Interviewer: A phenylalanine sits among the lysines and glutamates of one strand of our target, a transposase from the Bacteroidota/Chlorobiota group.

The target sequence is: MFPSELMEYFEISKFELLCSLETRKEYWLIEFEEKNELPHGYSSLDYESKGFIGSKLIQDFPLRGKAVYLSINKRRWRHKQTGAIIKRDFTFIADGSKFTKELSDFLKDRG

The starting nanobody, numbered sequentially along its chain, is: EVQLQASGGGLVQAGGSLRLSCAASGSIDGKYVMAWYRQSPGKERELVAKSGTYLTKYADSVKGRFTISNDAAKNTVDLQMNSLKPEDTAVYYCNARNYYLLGGNPGYTDVWGQGTQVTVSS

Computed backbone of the complex, before any changes:
């Protein structure tokens, strides 16, 4: 099961089995796009969608014996008058890491 | 690196149809995630459709009207656009995204075709 934040705030936009040319091993790629729903406390009278910040790729626990990579696409919104940018922050991404928070914690605990 | 060339745009009356084609200069088989995007003046580029083995994703505004398909024999990714509306007026771009792992580090590169203009008159 994916982290609850990922399931609550994102939709799957791509799901593929790919092969690494370097290792010749198969891996899952799952793209997630943040839903176009303003964060709580912000009004569409004041804010407009500014698309996605960009893709961040992170590794999660293996699925059916294959590595899993998540492409996370976070949205941003802009205040119509001031130009201020808002976005959600999520806890499932380990700080400064290429791993989900859960996988990062698991690896630290075992090491 | 693959090069992409989008074609098939033009002027069409509302309710009409167009078929866009994205020709690739090299093999895209098994290496690239293919998609169509569009951009209207003053707006950011938005997803129209993503092709996939297990999932095909469409923007809500085009569901039921547009169909993305691959033609391996022609090495193209096509976008069939039906029941066109003035709101579909935009420059349409095809995209190939190459996902990779290098030294255990995941990444991606995007390849973009030149756009093809679609204008839908009311």
């Amino acid at each position: 099961m994916f982290p609850s934040e990922l399931m609550e705030y994102f939709e799957i936009s791509k799901f593929e089995l790919l092969c690494s040319l370097e290792t010749r091993k198969e891996y899952w790629l799952i793209e997630f796009e943040e839903k176009n729903e303003l964060p709580h406390g912000y009004s569409s009278l004041d804010y407009e969608s500014k698309g996605f910040i960009g893709s961040k790729l992170i590794q999660d626990f293996p699925l059916r014996g294959k590595a899993v990579y998540l492409s996370i696409n976070k949205r941003r919104w802009r205040h119509k008058q001031t130009g201020a940018i808002i976005k959600r922050d999520f806890t499932f991404i380990a700080d400064g890491s290429k791993f989900t928070k859960e996988l990062s914690d698991f690896l630290k605990d075992r090491g | 690196e693959v090069q992409l060339q989008a074609s098939g745009g033009g002027l069409v009356q509302a309710g009409g149809s167009l078929r866009l084609s994205c020709a690739a200069s090299g093999s895209i088989d098994g290496k690239y995630v293919m998609a169509w995007y569009r951009q209207s003046p003053g707006k950011e580029r938005e997803l129209v459709a993503k092709s996939g083995t297990y999932l095909t994703k469409y923007a809500d505004s085009v569901k039921g009207r547009f169909t993305i398909s691959n033609d391996a024999a022609k090495n193209t990714v096509d976008l069939q656009m039906n029941s066109l509306k003035p709101e579909d007026t935009a420059v349409y771009y095809c995209n190939a995204r190459n996902y990779y792992l290098l030294g255990g580090n995941p990444g991606y590169t995007d390849v973009w075709g030149q756009g093809t203009q679609v204008t839908v008159s009311s």

Designer: The structures and binding effects here may be plausible, but all are computed, not measured. Each trial is compared with the baseline, the best design so far.

Interviewer: With G104->Q in the binder's CDR3, does it hold the target any differently?

Designer: Yes, it is predicted to lose hold. The glycine only brushes target E22, Y69 and K98, and the variant has no reliable pose. The loop may need glycine's flexibility.

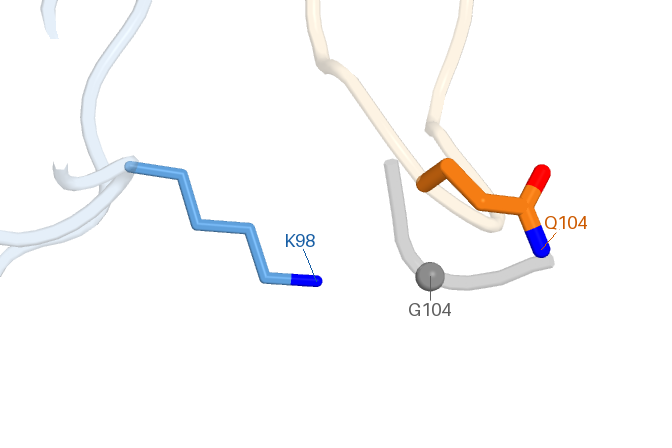
G104->Q laid onto the earlier pose near target K98, with the old side chain gray, the new orange and target residues blue. Throughout, dashed lines are the polar contacts of just the one model drawn; the discussion ignores those that don't recur across predictions.

Interviewer: Is G52->K, in CDR2, better, worse or a tie?

Designer: Worse, by prediction. The glycine grazes target K14 and E16, and the lysine variant cannot be placed with confidence. There may be too little room for a long side chain.

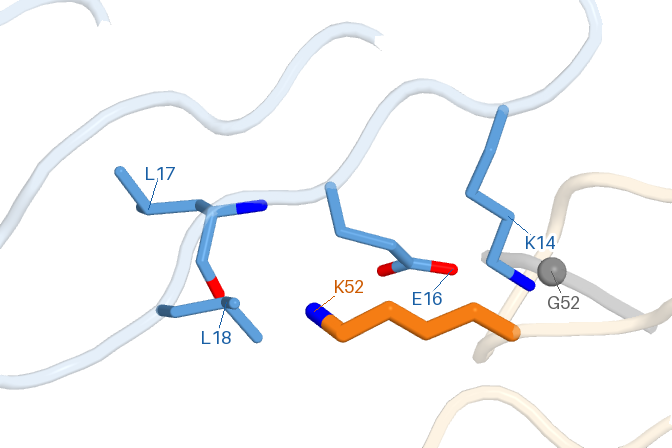
G52->K laid onto the earlier pose, with target K14, E16, L17 and L18.

Interviewer: Is the binder worse after G103->S in CDR3?

Designer: No, it is predicted to bind better. Serine keeps the backbone hydrogen bond to target E22 and adds another through its hydroxyl, plausibly steadying the loop. Binder L101 also gains contact with target S20. This becomes the baseline.

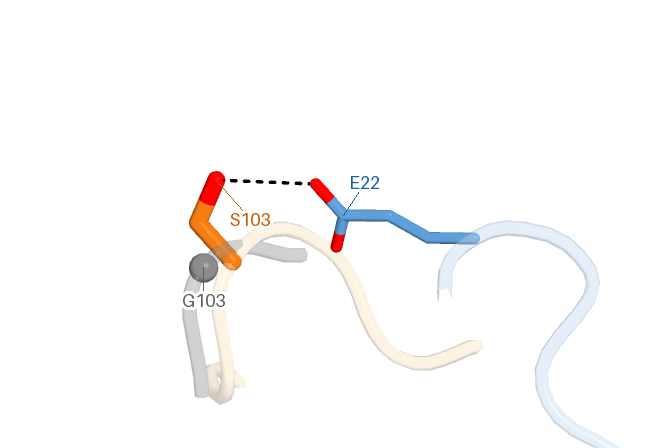
G103->S beside target E22.

Interviewer: Rank G52->K against this new baseline. Which binds more strongly?

Designer: The baseline, by a wide predicted margin. Glycine's light touch on target E16 gives way to an uncertain pose. A nearby opposite charge apparently isn't enough to accommodate lysine.

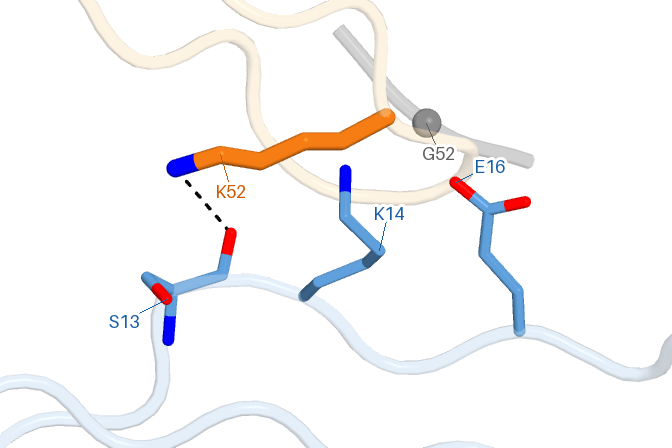
G52->K with target S13, K14 and E16.

Interviewer: Is G107->L, in CDR3, a gain, a loss or neutral?

Designer: Neutral, as modelled, so the baseline stays. Leucine, like glycine, only skims target L57, so its hydrophobic bulk seems to buy nothing. Elsewhere, binder Y99 loses contact with target L18, and binder L101 with target S20.

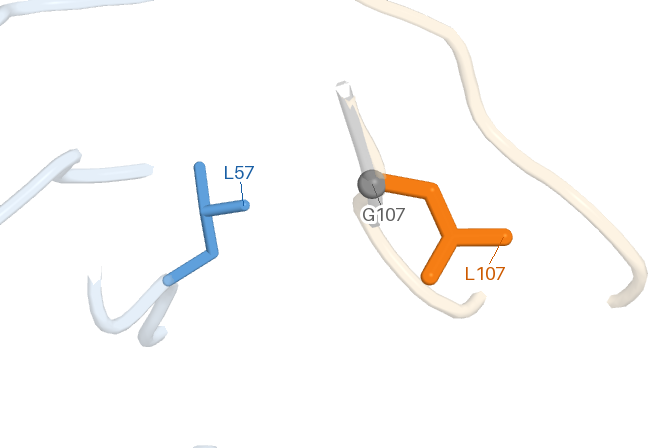
G107->L beside target L57.

Interviewer: Does it bind better with R97->L/N105->E, both in CDR3?

Designer: No, the prediction is far worse, with no dependable pose. In the baseline, binder R97 hydrogen-bonds to target S55, and binder N105 to target K98. Leucine's side chain cannot make such a bond, but neither edit can be blamed alone.

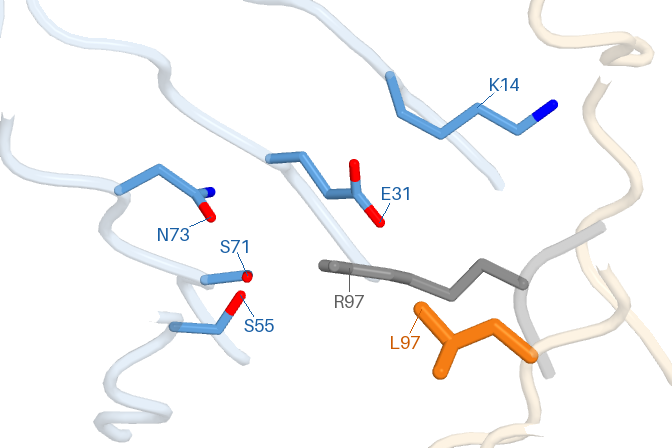
R97->L with target K14, E31, S55, S71 and N73.

Interviewer: Does Y54->K in CDR2 change its hold?

Designer: Yes, the predicted hold is much weaker. The tyrosine lies against target F15 and E16, while the variant finds no convincing pose. A flexible, charged chain is probably a poor partner for the phenylalanine ring.

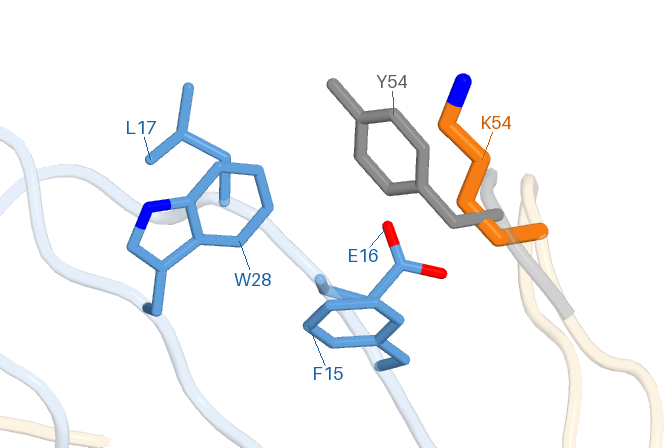
Y54->K with target F15, E16, L17 and W28.

Interviewer: How would you tag G107->Q: better, worse or tie?

Designer: Worse, by a large computed margin. The glycine hardly meets target L57, and the variant's pose is unresolved. Since leucine is tolerated, polarity is a likelier problem than size, though the contacts don't explain it.

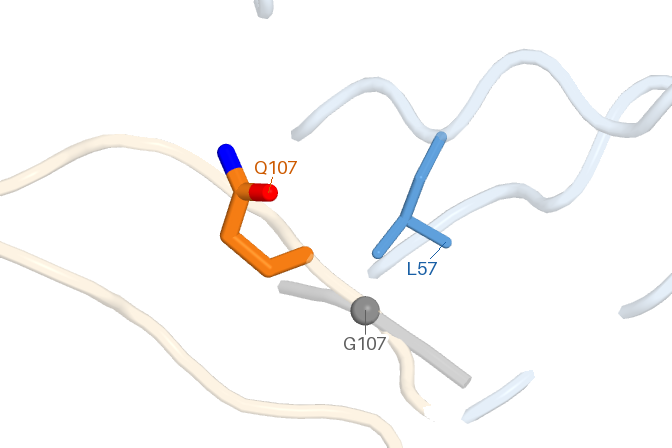
G107->Q beside target L57.

Interviewer: Is it a worse binder after K57->V in CDR2?

Designer: Yes, it is predicted to be far worse. The lysine forms a salt bridge with target E11, which short, uncharged valine cannot replace. That may be why no reliable pose emerges.

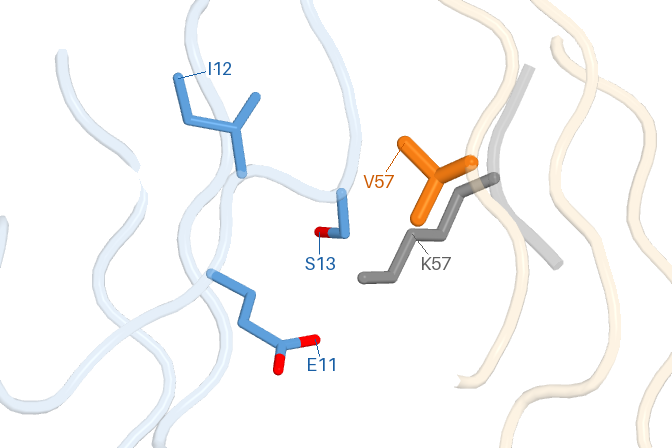
K57->V with target E11, I12 and S13.

Interviewer: Which binds more strongly, Y99->W in CDR3 or the baseline?

Designer: The baseline is predicted to be much stronger. The tyrosine nestles among target L18, L29, E31, L57 and S71, hydrogen-bonding to that glutamate and serine. Tryptophan yields no trustworthy pose, perhaps because it is larger and lacks the hydroxyl.

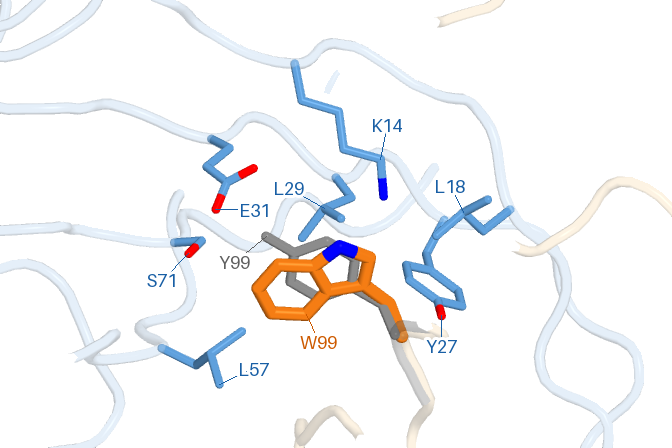
Y99->W among target residues including L18, L29, E31, L57 and S71.

Interviewer: Gain, loss or neutral for L55->A/Y99->K?

Designer: A large predicted loss, without a settled pose. Binder L55, in CDR2, rests on target I12, S13 and K14. Alanine would cover less of that strand, while lysine would put a charge among the target leucines around binder Y99. Either could be responsible.

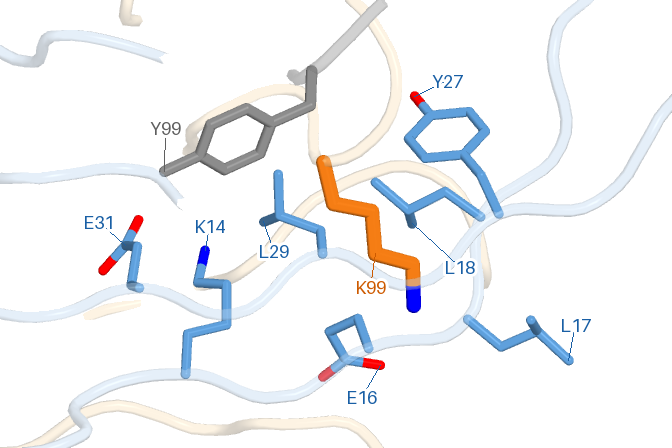
Y99->K laid onto the earlier pose, near target residues including L18, L29 and E31.

Interviewer: Does Y54->L/P106->T improve binding?

Designer: No, modelled binding is worse. Leucine keeps contact with target F15 but not E16. In CDR3, proline sits against target L57 and Y69, which threonine scarcely reaches. New contacts form with target C19, L21 and E22, but others go, including binder S103's backbone bond. The edits' effects can't be separated.

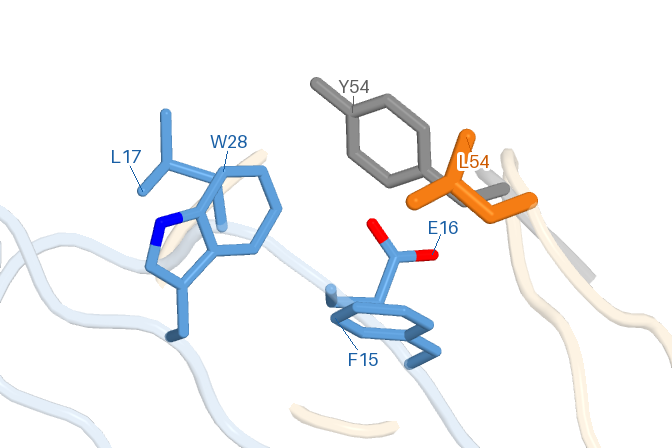
Y54->L with target F15, E16, L17 and W28.

Interviewer: If we swap in L55->H, does the hold differ?

Designer: Yes, it is expected to weaken greatly. Leucine's packing along target I12, S13 and K14 is replaced by an uncertain pose. A rigid, more polar ring may fit that stretch poorly.

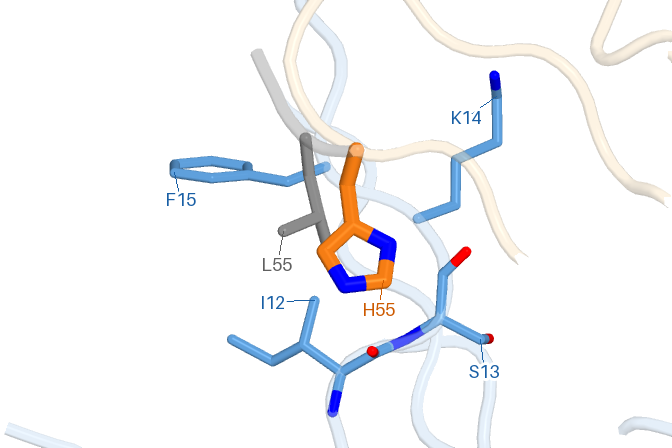
L55->H with target I12, S13, K14 and F15.

Interviewer: Better, worse or tie for L101->Q in CDR3?

Designer: Worse, in the prediction. Leucine contacts target S20, Y27 and Y69. Glutamine keeps only the last, while hydrogen-bonding to it and, through the backbone, to target E22. Among other shifts, binder S103 loses its backbone bond to that glutamate. The new bonds apparently don't repay the losses.

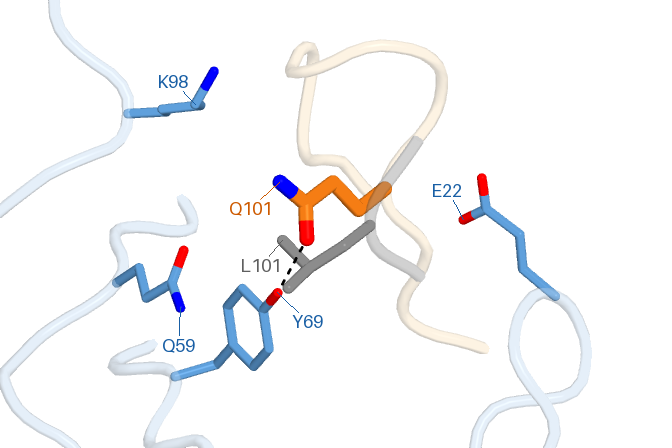
L101->Q, with the old binder laid onto the new pose, near target E22, Q59, Y69 and K98.

Interviewer: Does V33->I, in CDR1, make it a worse binder?

Designer: No, predicted binding improves, and this becomes the baseline. Valine leans on target K14 and E16, the slightly larger isoleucine only on that lysine. The contacts don't account for the gain.

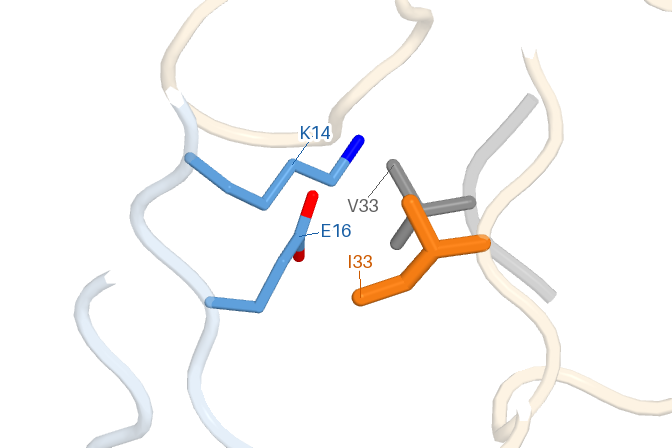
V33->I with target K14 and E16.

Interviewer: How does I33->G/Y54->F rank against that baseline?

Designer: The variant is predicted to be stronger, and both edits are kept. Glycine nearly lets go of target K14, while phenylalanine retains target F15 but not E16. Binder Y99 now packs against target K14 instead of E31, binder K50 meets target S13, and binder S51 loses its backbone bond to target K14. Neither edit can take the credit alone.

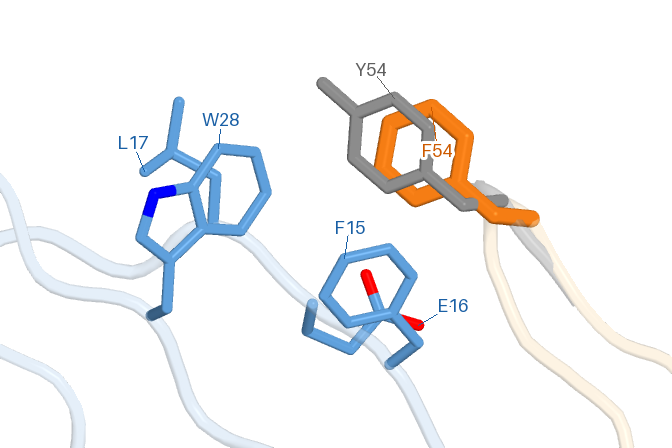
Y54->F with target F15, E16, L17 and W28.

Interviewer: On this baseline, is G52->K a gain, a loss or neutral?

Designer: A large computed loss. Glycine again just brushes target E16, and lysine again leaves the pose undetermined. The repeated result suggests a local constraint on space or backbone shape.

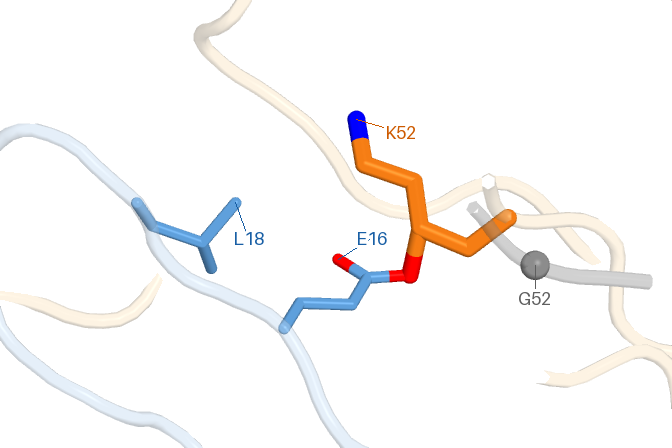
G52->K with target E16 and L18.

Interviewer: Which design comes out best overall?

Designer: The one carrying V33->G/Y54->F/G103->S. It is predicted to bind far better than the start, with moderate confidence in its interface.

Its sequence is: EVQLQASGGGLVQAGGSLRLSCAASGSIDGKYGMAWYRQSPGKERELVAKSGTFLTKYADSVKGRFTISNDAAKNTVDLQMNSLKPEDTAVYYCNARNYYLLSGNPGYTDVWGQGTQVTVSS

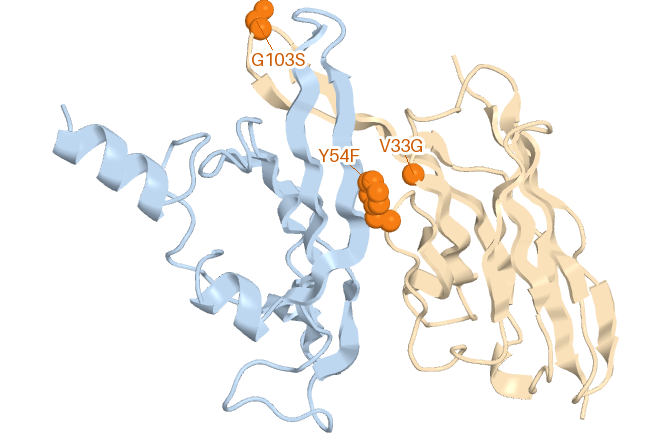
The final complex, with the target pale blue, the binder pale orange and side chains that differ from the start as orange spheres.

Interviewer: So what does this target want from a binder?

Designer: In the binder's CDR2, the predictions favor an aromatic ring at 54 against target F15, leucine at 55 along the same strand, and lysine at 57 paired with target E11. In CDR3, they favor tyrosine at 99, which combines hydrophobic packing with hydrogen bonds, leucine at 101 against target Y27 and Y69, and serine at 103 bonding to target E22.

Binder R97, now salt-bridged to target E31, and binder P106 also sit in the interface, but are edited only alongside other residues. Binder E44, K50, T53 and Y108 make contacts that no trial tests.

The predictions disfavor lysine at binder positions 52 and 54, glutamine at 101, 104 and 107, histidine at 55, valine at 57 and tryptophan at 99. The pattern suggests keeping hydrophobic contacts and salt bridges intact, and adding a polar group where it has a partner and costs no packing.